# Shaping a nanobody against a DUF1284 protein

Our target is a DUF1284 domain-containing protein from a Nitrospirota bacterium, possibly just one domain of it.

Target sequence: MIKLRGHHLVCLHFFSGESFSEEFISNLRDIKKRANEGETINTGYQADDICKMCVYLKNKKCLYSENADIEIMNMDKTAMALLELKQNTNLKWQKISARLPSMFKDWYIKYCVECDWLNICRKNKEFLKLIAAF

The binder is a 121-residue nanobody, numbered sequentially rather than by an antibody scheme.

Starting sequence: QVQLVESGGGSVQAGGSLRLSCAASGVTDDLLALGWFRQAPGKQREFVAAIKMNGDKIYYADSVKGRFTITRDNAKNTMYLQMDSLKPEDTAVYYCNAKVAVFFFHSENYWGQGTQVTVSS

Predicted starting complex, target first:
């Protein structure tokens, strides 16, 4: 079972594996592969399997976003609300992906426009496809 | 891999000015921010100033606002910190910092070697 917090349910879709540190990329590729192969996703608002890997690699200078815990939790709540999901819900990755087009305009306006990571997302074909449908 | 080299530190009297430089190499599209931190003896490293890559937004610590100016020369991959109206409490080792994306809302920090700034009263 893969644990993912609210904003990772959205943003993990735009991970391409080309631009990040090699150690963390290996773990993200594993999570995405397991999700694509039908492993159950459990939703939440707390540190998830991706966050735990960043903490694990901390001595190799992987840092979780500084001074943003409350803001990140609010993003999680918004993602879950827009995806029409509650915490501790079990579902398949494909069901989350199918809900993105209907919620992504609201998500983009609220978070992506000012997101520090926007330039990375703009290189992703699925991201571009979603914003082109606006 | 990002490598950062600081220069321009030194000693100055209170009220004086210094300009720090940070030469960056290995900069990639994964760069989120460039900035300056400082560490005085016996204190924790503290934030000074940063430029965020999305929108080139600039941020300063309250203690340096109006006195310090951060700039970037994209053609030279060099970042600068102009420090004016220096005070003895600005005495510290100054570090150049690069924040590089690992995943969305996860990052790595790269640090330069540090350059000493000493402000005499």
């Amino acid at each position: 079972m893969i644990k993912l917090r609210g904003h990772h349910l959205v943003c993990l879709h735009f991970f391409s594996g080309e631009s990040f540190s090699e150690e963390f990329i290996s773990n993200l590729r594993d999570i995405k592969k397991r999700a694509n192969e039908g492993e159950t996703i459990n939703t939440g608002y707390q540190a998830d399997d991706i966050c735990k890997m960043c903490v694990y690699l901390k001595n190799k200078k992987c840092l979780y976003s500084e001074n943003a815990d409350i803001e990140i939790m609010n993003m999680d709540k918004t993602a879950m609300a827009l995806l029409e999901l509650k915490q501790n819900t079990n579902l398949k990755w494909q069901k989350i992906s199918a809900r993105l087009p209907s919620m992504f305009k609201d998500w983009y306006i609220k978070y992506c426009v000012e997101c520090d990571w926007l330039n990375i997302c703009r290189k992703n074909k699925e991201f571009l496809k979603l914003i082109a449908a606006f | 891999q990002v490598q950062l080299v600081e220069s321009g530190g030194g000693s100055v009297q209170a009220g004086g000015s210094l300009r720090l430089s940070c030469a960056a190499s290995g900069v990639t599209d994964d760069l989120l921010a460039l900035g300056w931190f400082r560490q005085a003896p016996g204190k924790q490293r503290e934030f000074v100033a940063a430029i965020k890559m999305n929108g080139d937004k600039i941020y300063y610590a309250d203690s340096v606002k109006g006195r310090f100016t951060i700039t970037r020369d994209n053609a030279k991959n060099t970042m600068y910190l102009q420090m004016d109206s220096l005070k003895p409490e600005d005495t510290a080792v100054y570090y150049c910092n690069a924040k590089v994306a690992v995943f969305f809302f996860h990052s790595e920090n790269y640090w330069g070697q540090g350059t000493q700034v000493t402000v005499s009263s």

The site we will look at combines helical residues of the target, such as His8, Phe24, Ile72 and Ile120, with loop residues such as Phe20, Tyr64 and Trp117. Every structure and outcome here is a computational prediction, and none comes from an assay. Each design adds mutations to the best one so far, which we call the template.

## The aromatic stretch of CDR3

We begin with Phe103 to Leu in the binder's CDR3. The starting nanobody has no reliable pose, so we cannot say what Phe103 touches. The prediction is unfavorable. The variant cannot be placed with confidence either, which leaves the drop unexplained.

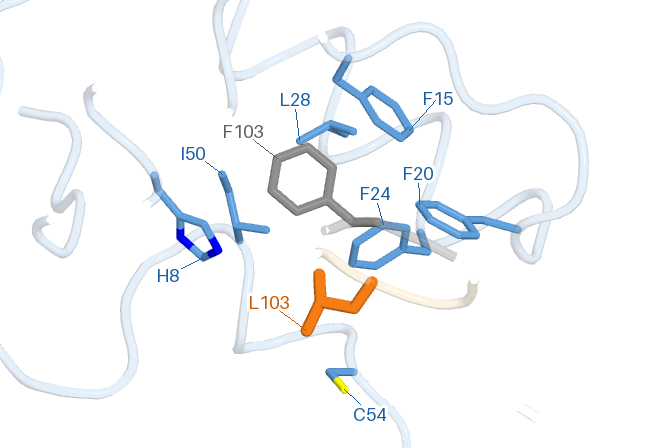
Phe103 to Leu near the target's His8, Phe15 and Phe24, with the old side chain gray, the new one orange and target residues blue. The close-ups each come from a single predicted structure, whose polar contacts are dashed; the discussion ignores those that don't recur across predictions.

Next we pair Lys52 to Ser, in CDR2, with Phe103 to Tyr, again without known contacts. This sequence is predicted to bind the target more loosely. Its pose stays uncertain, and we cannot separate the two mutations.

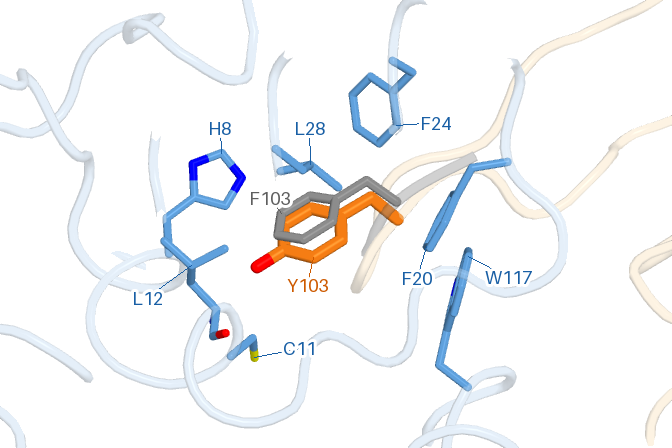
Phe103 to Tyr with the target's Leu12, Phe20, Phe24 and Trp117.

Now take Phe105 to Met, another CDR3 residue with no dependable contacts. The mutation stabilizes the modelled complex, and this design becomes the template. A credible pose emerges, with Met105 lying against the target's Tyr64, Ile72 and Trp117. A flexible hydrophobic chain probably fits among them more easily than a rigid ring.

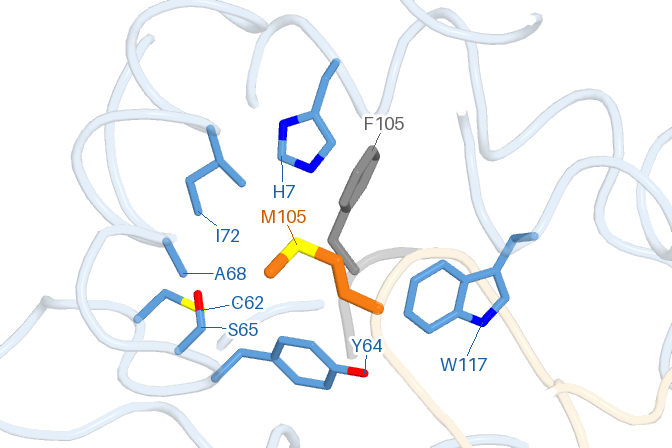
Phe105 to Met with the target's Tyr64, Ala68, Ile72 and Trp117.

## Where CDR1 and CDR3 meet the target

We combine Leu32 to Arg with Phe104 to Trp. Leu32, in CDR1, rests on the target's Asp116 and Trp117, while Phe104 meets its His7, Met75 and Cys115. Predicted binding falls far below the template's, and the pose becomes unreliable. Either a charge in a packing position or an oversized ring could be responsible.

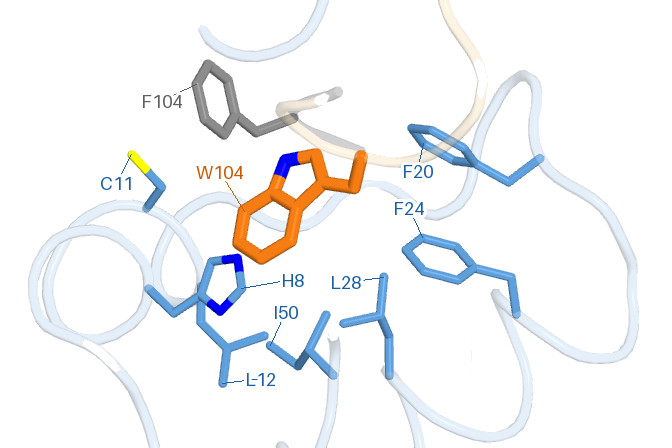
Phe104 to Trp with the target's His8, Leu12, Phe20 and Phe24.

What about Lys99 to Leu, at a CDR3 position with no consistent target contact? For this variant, the expected strength of binding shrinks. No trustworthy pose remains, and the contacts offer no explanation.

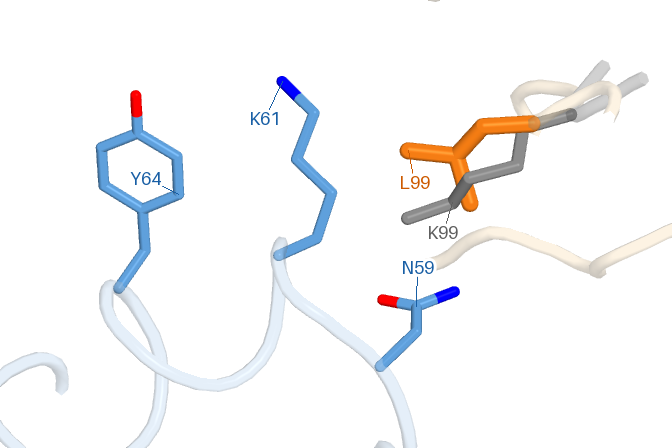
Lys99 to Leu with the target's Asn59, Lys61 and Tyr64.

Asp30 to Leu changes a CDR1 residue that leans on the target's Ile120 and forms a salt bridge with its Lys123. The computed effect is strongly unfavorable. The binder no longer has a clear placement, perhaps because this spot beside a lysine needs a small polar group.

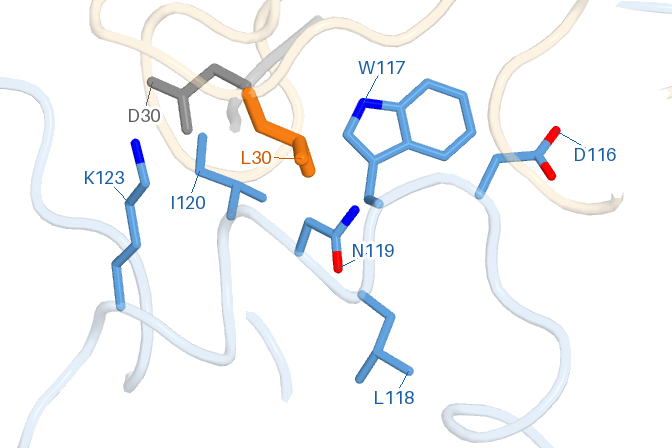
Asp30 to Leu, overlaid on the earlier design's pose, with the target's Ile120 and Lys123.

We return to Phe103 to Tyr, this time alone. In the template, Phe103 nestles among the target's His8, Cys11, Leu12, Phe15, Phe24 and Leu28, and its backbone hydrogen-bonds to Trp117. The tyrosine sequence is predicted to bind far more loosely and has no convincing pose. This largely hydrophobic pocket probably cannot accommodate a hydroxyl, and the earlier leucine result suggests that it also prefers a full ring.

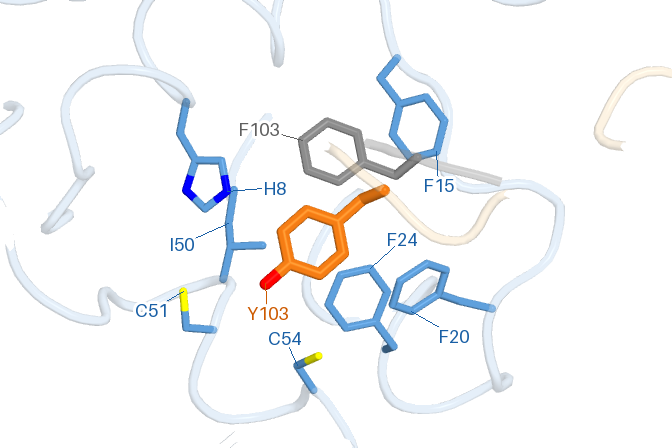
Phe103 to Tyr with the target's His8, Phe15, Phe24 and Ile50.

Next come Asp29 to Gly and Lys99 to Arg. Asp29 only grazes the target's Asn119 and Lys123, and Lys99 has no regular partner. Together they greatly destabilize the predicted complex, leaving its geometry unresolved. Such faint contacts explain little, although glycine might loosen CDR1.

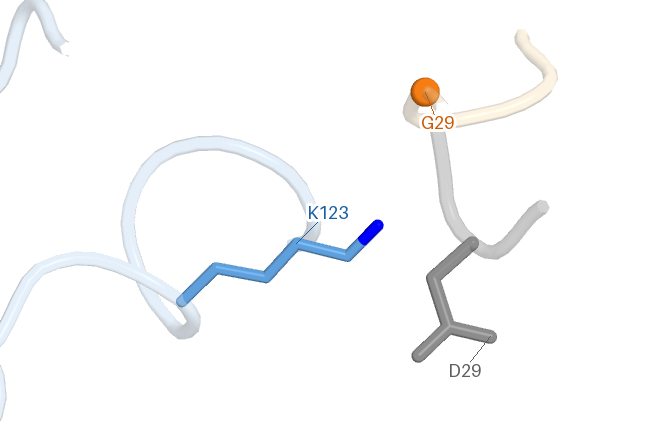
Asp29 to Gly, overlaid on the earlier design's pose, with the target's Lys123.

Now we pair Asp30 to Asn with Ala101 to Gly. Asp30 has its contact with Ile120 and its salt bridge to Lys123, while Ala101 sits against the target's Trp117 and Ile120. Predicted binding goes up, and both mutations enter the template.

Asn30 keeps Ile120 but gives up the salt bridge, and Gly101 only brushes its neighbors. The binder's Asp29 gains a backbone hydrogen bond with Lys123, Leu32 shifts from Asp116 to Ile120, Lys52 settles against Asp116, and His106 leaves the target's Cys54. Removing a methyl group may let the loops seat differently, but neither mutation can take the credit alone.

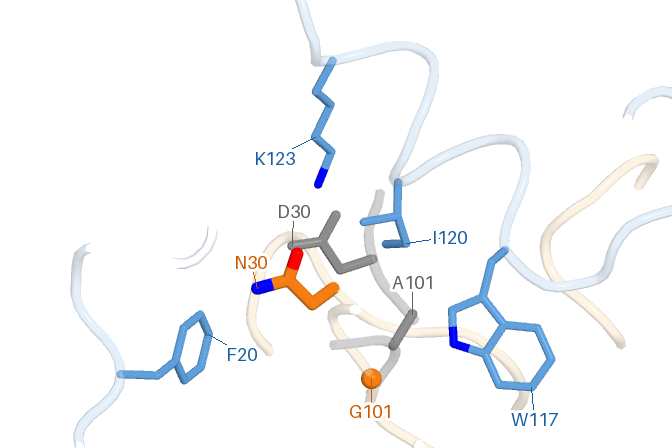
Asp30 to Asn and Ala101 to Gly with the target's Phe20, Trp117, Ile120 and Lys123.

## CDR2 and the neighboring loops

Asp56 to Gly alters a CDR2 residue that makes no lasting contact with the target. For this variant, the predicted strength of binding grows, so it becomes our template. Gly56 makes no steady contact either, but CDR3 adjusts. Met105 reaches the target's Ala68, and Ser107 hydrogen-bonds to Tyr64 and, through a backbone contact, to Tyr56, while Phe104 lets go of Ile72. The benefit seems indirect, perhaps from a more relaxed CDR2 turn or from one less negative charge.

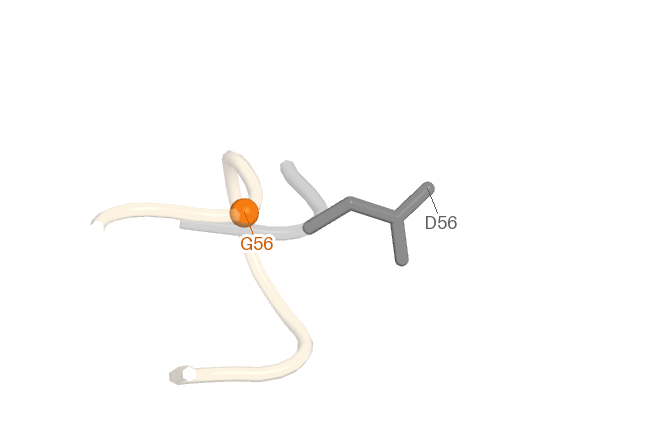
Asp56 to Gly, with no target residue close enough to be drawn.

We then try Asn30 to His with Lys52 to Gln. Asn30 touches the target's Ile120, and Lys52 lies against its Asp116 in a salt bridge. The prediction is strongly unfavorable. His30 still meets Ile120, but Gln52 hardly reaches Asp116. Asn54 also loses its hydrogen bond to the target's Val113 backbone, Phe104 loses Trp117, and Met105 loses Ala68. The missing charge pair is a plausible cause, though the bulkier histidine may contribute.

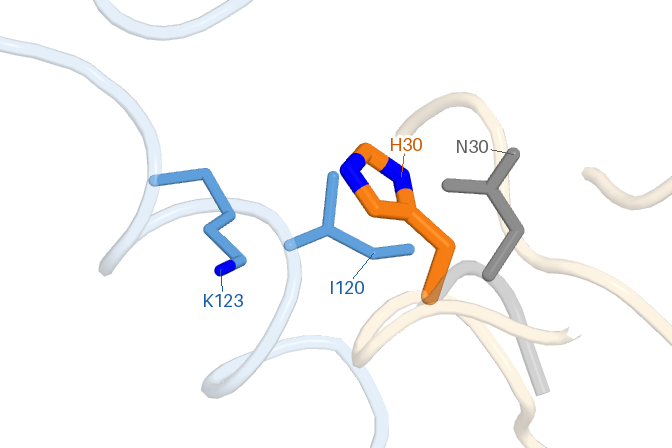
Asn30 to His with the target's Ile120 and Lys123.

Lys99 to Val replaces a side chain that now just skims the target's Tyr64. The sequence containing it is expected to bind much more loosely. Val99 grazes the target's Leu63 instead. Phe104 gains Ile72 and His106 gains Leu57, but Leu32 loses Ile120, Met105 loses Ala68, and Ser107 loses its bond with Tyr56. Since designs with Leu, Arg and Val here all fare worse, lysine may help to hold CDR3 in shape.

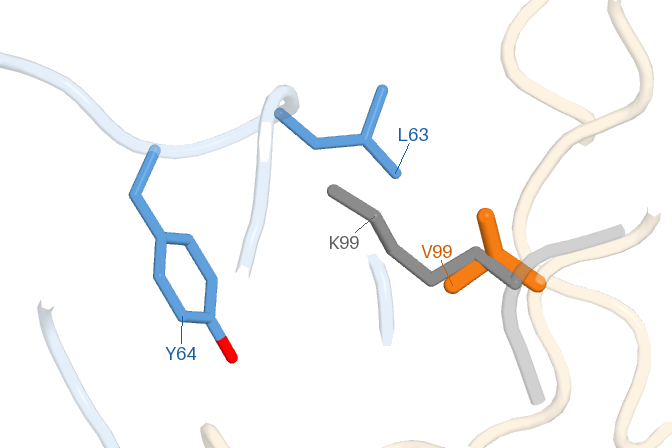
Lys99 to Val with the target's Leu63 and Tyr64.

Consider Asn54 to Arg together with Phe104 to Tyr. Asn54 hydrogen-bonds to the backbone of the target's Val113 and Cys115 and touches Leu118, while Phe104 contacts His7, Met75, Cys115 and Trp117. The pair sharply destabilizes the modelled complex.

Both new residues keep those partners, and Arg54 even adds Asp116. However, Lys52 loses its packing with Asp116, Leu32 loses Ile120, and Ser107 loses its bond with Tyr56. Extra bulk at either position may nudge the loops out of place.

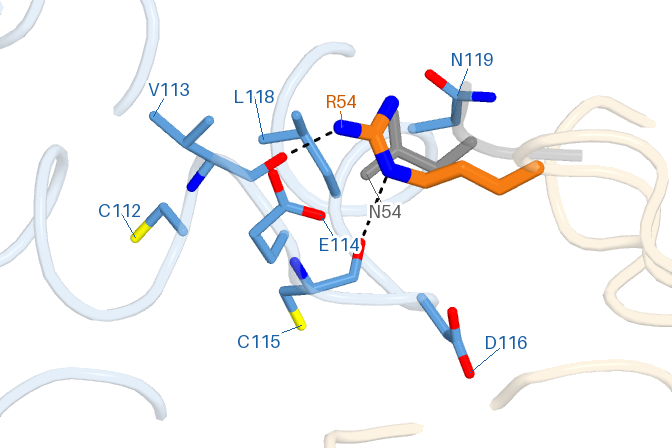
Asn54 to Arg with the target's Val113, Cys115, Asp116 and Leu118.

## The flanks of CDR3

Gly101 to Trp puts a large ring where glycine lightly touches the target's Trp117 and Ile120. Predicted binding drops far below the template's, and the pose is no longer dependable. A gap that takes alanine or glycine probably has no room for an indole.

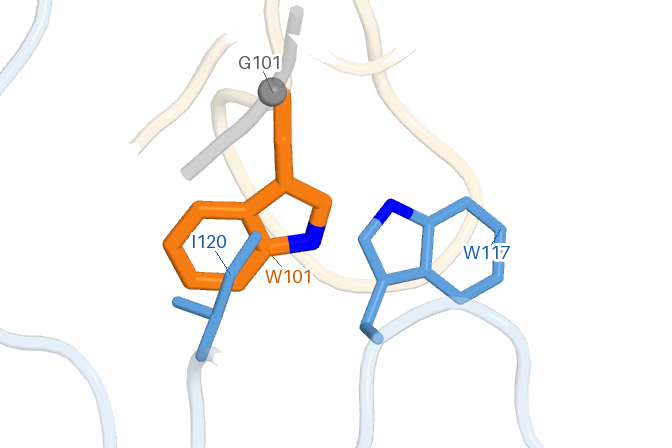
Gly101 to Trp with the target's Trp117 and Ile120.

Glu108 to Asp shortens a side chain that sits near a like charge, the target's Glu22. For this variant, the computed strength of binding shrinks greatly. Asp108 has no stable target contact. Lys99 gains packing with Tyr64 and Phe104 with Ile72, but Met105 loses Ala68, and the hydrogen bonds from His106 to Glu22 and from Ser107 to Tyr64 disappear. Any relief from repulsion seems to be outweighed by disturbing the loop.

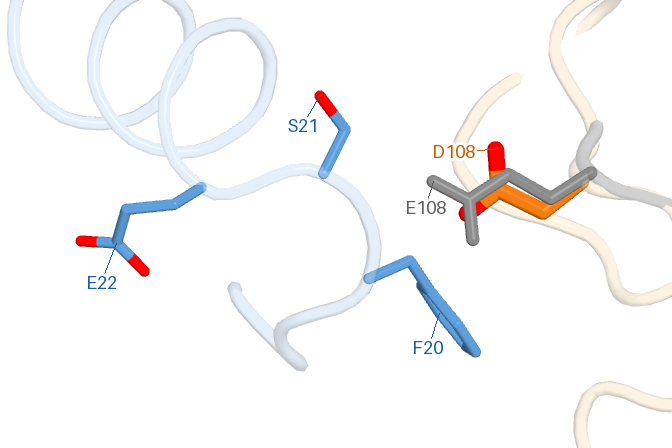
Glu108 to Asp with the target's Phe20, Ser21 and Glu22.

## What this target wants

The best design carries Asp30 to Asn, Asp56 to Gly, Ala101 to Gly and Phe105 to Met. It is predicted to bind far better than the start, although its interface is modelled with only moderate confidence.

Final sequence: QVQLVESGGGSVQAGGSLRLSCAASGVTDNLLALGWFRQAPGKQREFVAAIKMNGGKIYYADSVKGRFTITRDNAKNTMYLQMDSLKPEDTAVYYCNAKVGVFFMHSENYWGQGTQVTVSS

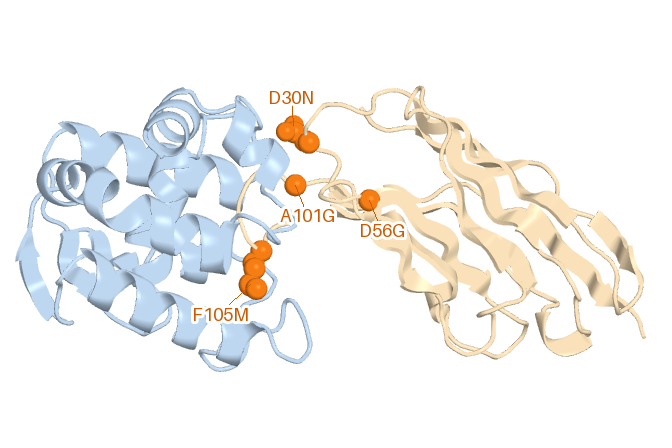
The final complex, with the target pale blue, the binder pale orange and side chains that differ from the start as orange spheres.

The predictions favor a hydrophobic CDR3 tip. Val102 lies on the target's Phe20 and Ile25, Phe103 fills the pocket around Leu12, Phe15 and Phe24, Phe104 meets His7 and Met75, and flexible Met105 fits among Tyr64, Ile72 and Trp117. Beside them, the binder's His106 and Ser107 supply hydrogen bonds to the target's Glu22 and Tyr64.

Around that core, the models favor Leu32 against the target's Trp117 and Ile120, a positive Lys52 opposite Asp116, and a compact Asn54 bonding to the backbone of Val113 and Cys115. They also favor a small polar residue at binder position 30 and glycine at 56 and 101. The preferences at 32, 52, 54 and 104, like the benefit of Asn30 and Gly101, rest on paired mutations and are less certain.

The predictions argue against a hydroxyl at 103, a bulky ring at 101 and leucine at 30. They also favor keeping Lys99 and Glu108, whose own contacts look unhelpful but whose replacement unsettles the modelled interface.